User: The target is a 4Fe-4S dicluster domain-containing protein from a Chloroflexota bacterium.

Target sequence: MLNSAEHAMAFFINDKCVGCTACETVCPVTAINGVKKEFYFIDPKICIDCGACGRACPYDAIFDTYGNTAEKVRRTEWARPVVQEEICSGCRYCVDICPFECLSMIDEDKPWISVASLTNPKTCVSCYLCEAACDKGAIVLRPPDNVAPPVAARFAKR

Starting minibinder: QKLTEEEAIDLFIELEEEGNPDFLADLNPDNPDADPTTQEIREILREIQLRTNAEREASLSPEERERFNENFYEPLSPARKERFDEILRELRQ

Predicted structure:
């Protein structure tokens, strides 16, 4: 997985949470449960440390694997998969693993040129599952060209 | 408690999806007349939240535990701190 079982802390939610559901909606592995309008919590045994929940939380209630506040990031600034077509083997692993159907194979009836493509970027939650699933290293998540300063620098100043 | 944790989660999801006005009104934490079964489900889910985080805390290194306690434990109400501490003692058995 993106972050190994060695990271026992995982992302967690504290009592600033008001149960707005934003984090639960973007979790790619269904690690987040709770009571709408009251609270949510993250199961560390299921969490893959992708950070989608923290990027979505408007209440500063979610903390990363280092215990720092996971700051909200505007959805338009989230990294998205870029497929390097010359490396892609057409195996479909990235399409099959994506829980939000962001990727599709194009030209599947022509296997000699069929490659994965980000056909629905709006549903992407920047979870990195597709990058991790690609055996060839053909998929890399990249921020948009007009991205604000790196998220790590903002978390480091907390 | 009559429900298992898994049964409470499943029942909550089912009832929420039905959109029943009485159930949704009973989820309101300020409703003193909430149906006892709905209150039981809320209490079970809160208990699950506390136990999940106690299990997390118990598996952390000392440095990780300090940061977790600052951000998760310290903001808890006194009653929730008491229950969290009790759960931790149970896990150490």
């Amino acid at each position: 997985m993106l972050n190994s079982a060695e990271h026992a802390m995982a992302f967690f939610i504290n009592d600033k949470c008001v149960g707005c559901t934003a984090c639960e909606t973007v979790c790619p592995v269904t690690a987040i449960n709770g009571v709408k309008k009251e609270f949510y919590f993250i199961d560390p045994k299921i969490c893959i440390d992708c950070g989608a929940c923290g990027r979505a939380c408007p209440y500063d209630a979610i903390f990363d694997t280092y215990g720092n506040t996971a700051e909200k990031v505007r959805r338009t600034e989230w990294a998205r998969p870029v497929v390097q077509e010359e490396i892609c083997s057409g195996c479909r692993y990235c399409v099959d693993i994506c829980p939000f159907e962001c990727l599709s194979m194009i030209d599947e009836d022509k296997p000699w040129i069929s490659v994965a493509s980000l056909t629905n970027p709006k549903t992407c939650v920047s979870c990195y599952l597709c990058e991790a699933a690609c055996d060839k290293g053909a998929i890399v998540l990249r921020p948009p060209d007009n991205v604000a300063p790196p998220v790590a620098a903002r978390f480091a100043k907390r | 408690q009559k429900l298992t944790e898994e049964e409470a989660i499943d029942l909550f999801i089912e009832l929420e999806e039905e959109g029943n006005p009485d159930f949704l009104a009973d989820l309101n934490p300020d409703n003193p007349d909430a149906d006892p079964t709905t209150q039981e489900i809320r209490e079970i889910l809160r208990e699950i939240q506390l136990r999940t985080n106690a299990e997390r805390e118990a598996s952390l290194s000392p440095e990780e535990r300090e940061r977790f306690n600052e951000n998760f434990y310290e903001p808890l109400s006194p009653a929730r701190k008491e229950r969290f501490d009790e759960i931790l003692r149970e896990l150490r058995q």

Advisor: All structures here are modeled, and the binding effects estimated from them have not been tested experimentally.

User: The first step is R42Q+R67L in the binder. R42, in helix 3, forms a salt bridge with target E38, while R67, in helix 4, hydrogen-bonds to the backbone of target Y66 and touches G67. What happens?

Advisor: Predicted binding is reduced, so the starting design remains the parent. Q42 only grazes target V35 and F39, and L67 keeps the G67 contact without the hydrogen bond. Binder R46 picks up the bridge to target E38, but that apparently does not make up for the lost polar contacts.

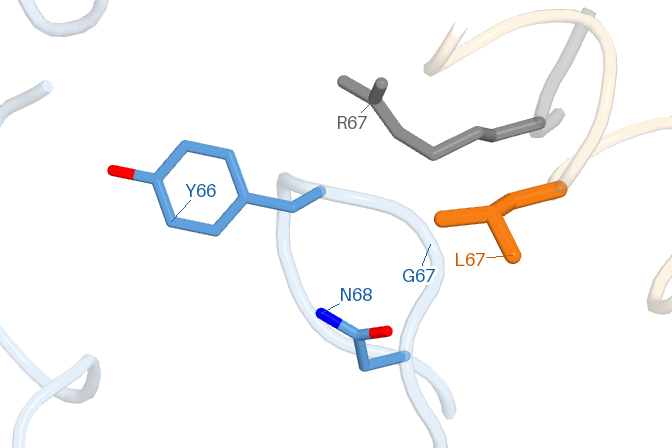
R67L is shown near target Y66, G67 and N68, with the old side chain gray, the new one orange and target residues blue. These views use one predicted model apiece and draw its polar contacts as dashes; some don't hold up in repeat predictions, and the text doesn't count them.

User: What about Q49N+F68L? Q49 in helix 3 lies against target F39 and F41, and F68 in helix 4 against target F12.

Advisor: The pair scores far below the parent, and the binder can no longer be placed reliably. Both side chains shrink and may fall short of the target's aromatic rings, though neither can be blamed alone.

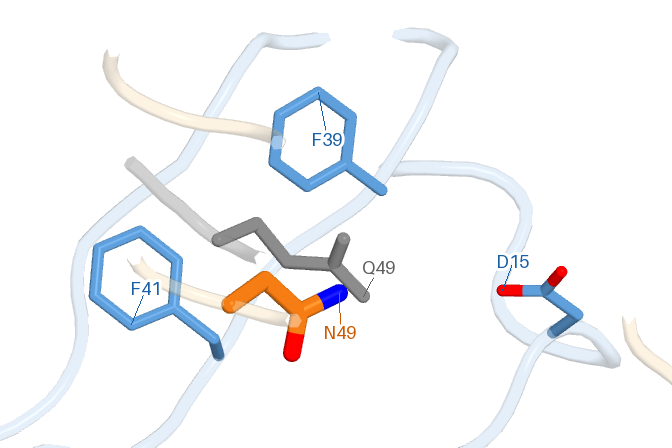
Q49N is shown with target D15, F39 and F41.

User: Next is R42Y+L76A. It replaces the arginine paired with target E38 and a loop leucine that just brushes target D15.

Advisor: Predicted binding is essentially unchanged, and the parent stays. Y42 rests against target V35, E38 and F39, and binder F23 and L24 gain contacts nearby, while binder R46 loses its bridge to target D15. The added packing may offset the lost charge pairs.

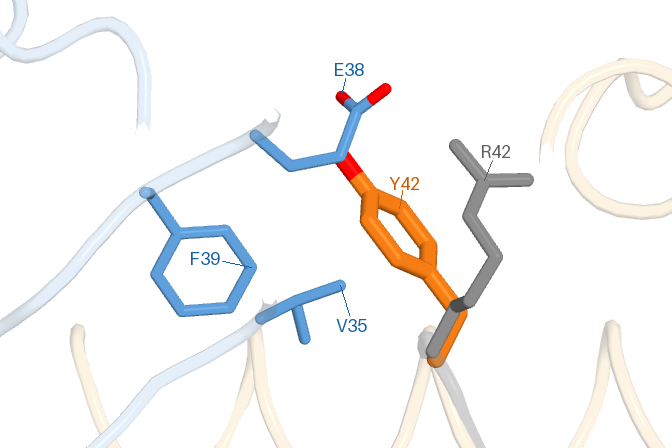
R42Y appears beside target V35, E38 and F39.

User: How does R56K+S59D+L76A fare? In helix 3, R56 hydrogen-bonds to the target backbone at M9, F11 and I42 and contacts target M9, F12 and P44. Binder S59 and L76 only skim target A8 and D15, respectively.

Advisor: It is expected to hurt badly, leaving no dependable model of the complex. L76A is tolerated in the previous step, which points toward the other mutations. Lysine keeps the charge but probably cannot reproduce the spread of hydrogen bonds from arginine's guanidinium group, and D59 may contribute too.

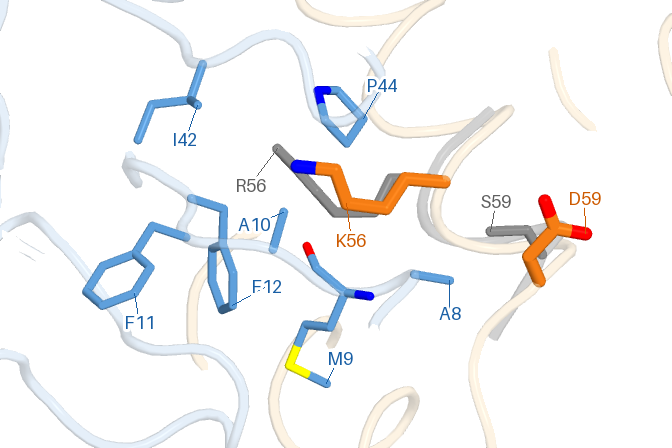
R56K+S59D is overlaid on the parent's pose, near target A8, M9, F11, I42 and P44.

User: And N71L+R80Y? N71, in helix 4, contacts target F12 and F63 and makes backbone-mediated hydrogen bonds with target N14 and G67. Binder R80, in helix 5, pairs with target D15.

Advisor: Predicted binding is sharply reduced, and the binder's position becomes uncertain. Leucine has no hydrogen-bonding side chain and tyrosine no positive charge, so the step plausibly removes polar anchors from both helices.

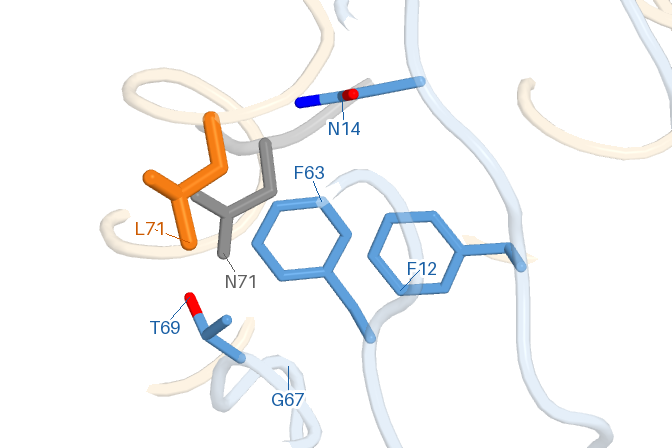
N71L is drawn with target F12, N14, F63 and G67.

User: What does R46A+E55R+F68V do? In helix 3, R46 bridges to target D15 and leans on F39, while E55 has no stable target contact. Binder F68 meets target F12.

Advisor: It is predicted to weaken binding. A46 loses touch with the target, R55 finds no steady partner, and V68 still reaches target F12. The binder shifts, also breaking the bridge from its R42 to target E38. Shrinking R46 and F68 may remove supports that hold it in register.

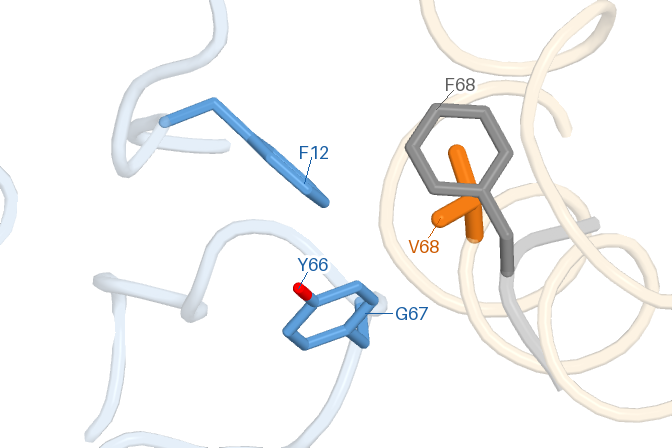
F68V is shown by target F12, Y66 and G67, with the parent superimposed on the new pose.

User: Then comes L24Q+L45V. L24, in helix 2, makes no lasting contact, and L45, in helix 3, sits against target V35 and F39.

Advisor: This scores above the parent and replaces it. V45 keeps both contacts and adds target G34, while Q24 lightly touches target K36. Valine may let the helix settle closer, or glutamine may suit the polar surroundings of K36 better than leucine does. The step does not separate these effects.

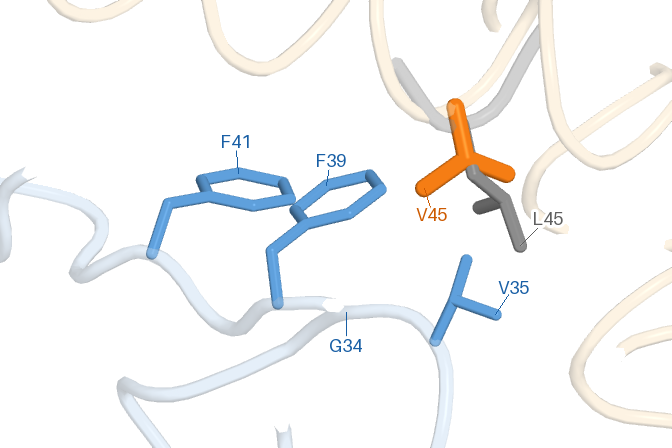
L45V is shown among target G34, V35, F39 and F41.

User: What about N28Q+Q49E? Loop residue N28 grazes target K37, and Q49 still lies on target F39 and F41.

Advisor: These mutations are expected to hurt. E49 puts a negative charge close to target D15, and Q28 only brushes target V35 and K36. The binder shifts, pulling its V45 off target G34 and V35. Charge repulsion is a likely cause.

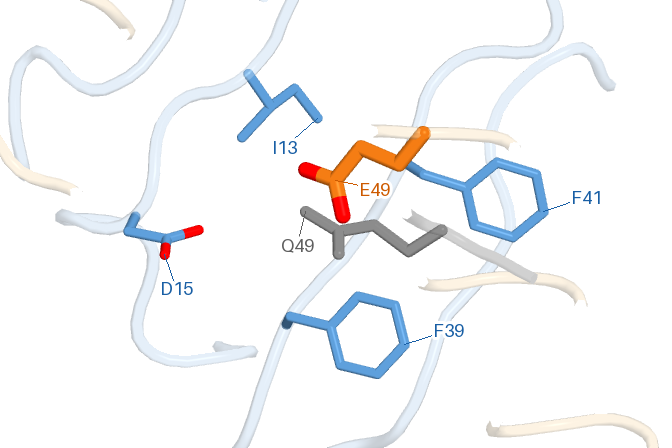
Q49E appears with target I13, D15, F39 and F41.

User: Next is L27Y+F72Y. L27 in helix 2 skims target V35 and E38, and F72 in helix 4 contacts target F12 and N14.

Advisor: Predicted binding is reduced. Y72 keeps the same partners and Y27 retains a faint contact with target E38, so the contacts do not clearly explain the drop.

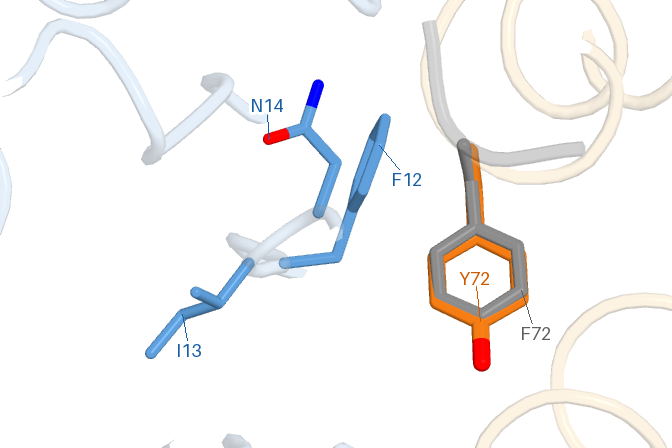
F72Y is drawn beside target F12, I13 and N14.

User: How about N28Q+R46Y+R56K? N28 grazes target K37, R46 holds target D15 and F39, and R56 bonds to the target backbone at F11 and I42.

Advisor: It is predicted to weaken binding greatly, with no trustworthy placement of the binder. Both arginines are also replaced in earlier losing steps, suggesting that their polar contacts matter, although neither is changed alone.

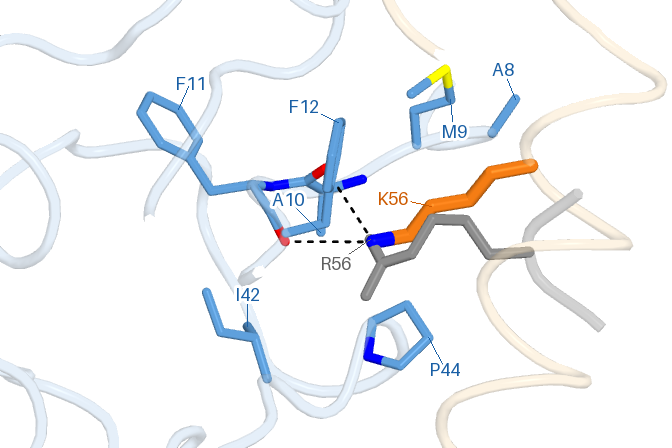
R56K is shown near target F11, F12, I42 and P44.

User: And P29A+L60Q+F72L? Loop residues P29 and L60 touch target E38 and M9, respectively, and F72 spans target F12 and N14.

Advisor: The variant scores below the parent, so L24Q+L45V is still carried forward. A29 gains a backbone hydrogen bond to target E38, but Q60 lets go of target M9, L72 loses target N14, and the binder shifts. The lost packing may outweigh the new bond.

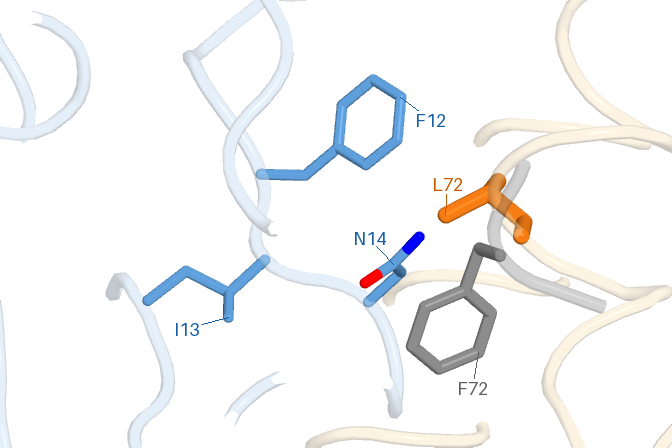
F72L appears with target F12, I13 and N14.

User: What does F12Y+I13H+K81R do? The binder's own F12, in helix 1, lies against target G34 and V35. Neither neighboring I13 nor K81 in helix 5 has a steady target contact.

Advisor: Predicted binding is about the same, and the parent is kept. Y12 holds target V35 and hydrogen-bonds to the K36 backbone, H13 bonds to target N33, and R81 stays uninvolved. The new bonds may only repay the cost of taking polar groups out of water.

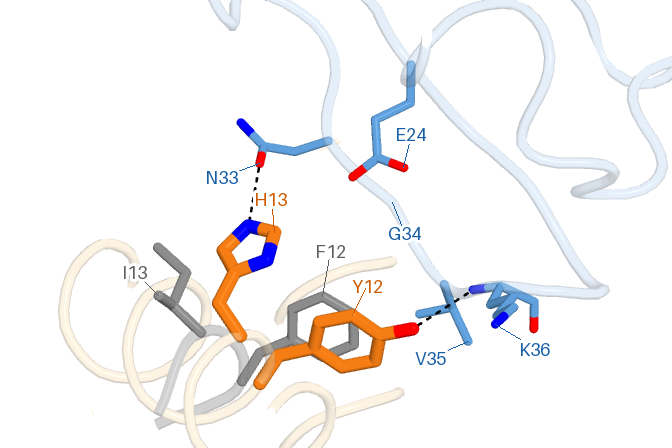
F12Y+I13H is shown with target N33, G34, V35 and K36.

User: Next is P29N+R67S. P29 rests on target E38, and R67 bonds to the backbone of target Y66.

Advisor: This scores far below the parent and yields no reliable arrangement. Serine is probably too short to replace arginine's bond, and losing proline may loosen the loop.

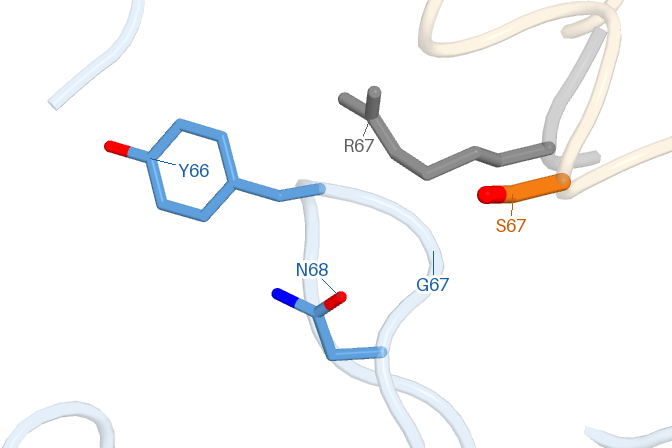
R67S is drawn near target Y66, G67 and N68.

User: And L27W+F68M? L27 lightly touches target V35 and E38, and F68 contacts target F12.

Advisor: Predicted binding is greatly reduced. W27 contacts target K37 and E38 and bonds to the K37 backbone, while M68 meets target F12 and G67. These contacts belong to a different binding orientation, so the bulky tryptophan or the missing ring at 68 may disrupt the original fit.

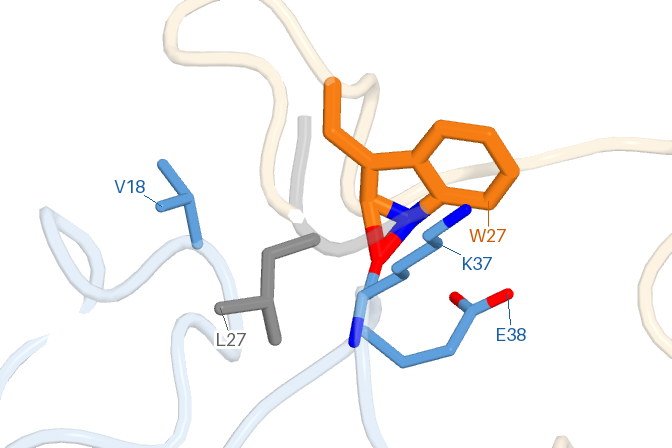
L27W is shown by target V18, K37 and E38, with the parent superimposed on the new pose.

User: What about Q24E+R46K? Q24 brushes target K36, and R46 engages target D15 and F39.

Advisor: The pair is expected to hurt severely, and no clear binding mode emerges. Lysine retains the charge, so arginine's reach and shape may matter at 46, though the new acid at 24 could share the blame.

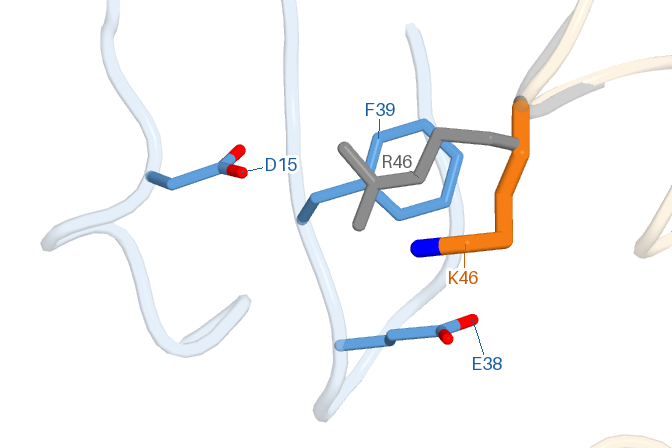
R46K is overlaid on the parent's pose beside target D15, E38 and F39.

User: How does F12Y+N28Q+V45L fare? Binder F12 and V45 both contact target G34 and V35, V45 also meets target F39, and N28 grazes target K37.

Advisor: Predicted binding is improved, making this the new parent. Y12 touches target V35 and bonds to the K36 backbone, the restored L45 spans target V35, F39 and F41, and Q28 has no stable contact. Binder E16 gains a salt bridge to target K36, while binder R56 releases target I42 and P44. A firmer hold on K36 may explain the gain, but the earlier step with F12Y is neutral, so no single mutation earns the credit.

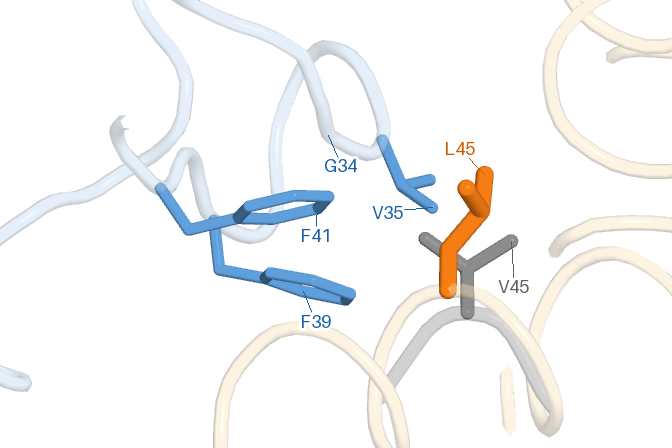
V45L appears among target G34, V35, F39 and F41.

User: Which design is best overall, and what does this target want?

Advisor: The best carries F12Y+L24Q+N28Q and scores far above the start, with a confidently predicted interface.

Final sequence: QKLTEEEAIDLYIELEEEGNPDFQADLQPDNPDADPTTQEIREILREIQLRTNAEREASLSPEERERFNENFYEPLSPARKERFDEILRELRQ

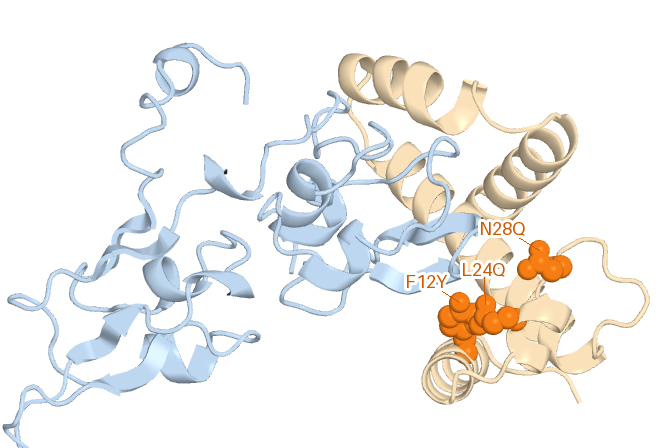
The final complex shows the target in pale blue and the binder in pale orange, with side chains that differ from the start as orange spheres.

The predictions favor covering target V35, F39 and F41 with aliphatic side chains at binder 45 and 48 and a neutral glutamine at 49, and surrounding target F12 with binder F68, N71 and F72. Around that packing, they favor arginines at 46 and 80 for target D15, and at 56 and 67 for hydrogen bonds, with binder Y12 and E16 holding target K36. Binder position 45 accepts leucine or valine, and 42 arginine or tyrosine.

They disfavor an acid at 49 near target D15, replacing the phenylalanines at 68 and 72, and exchanging the anchoring arginines, even for lysine at 46 or 56. Because every step combines mutations, these preferences for individual positions remain inferences.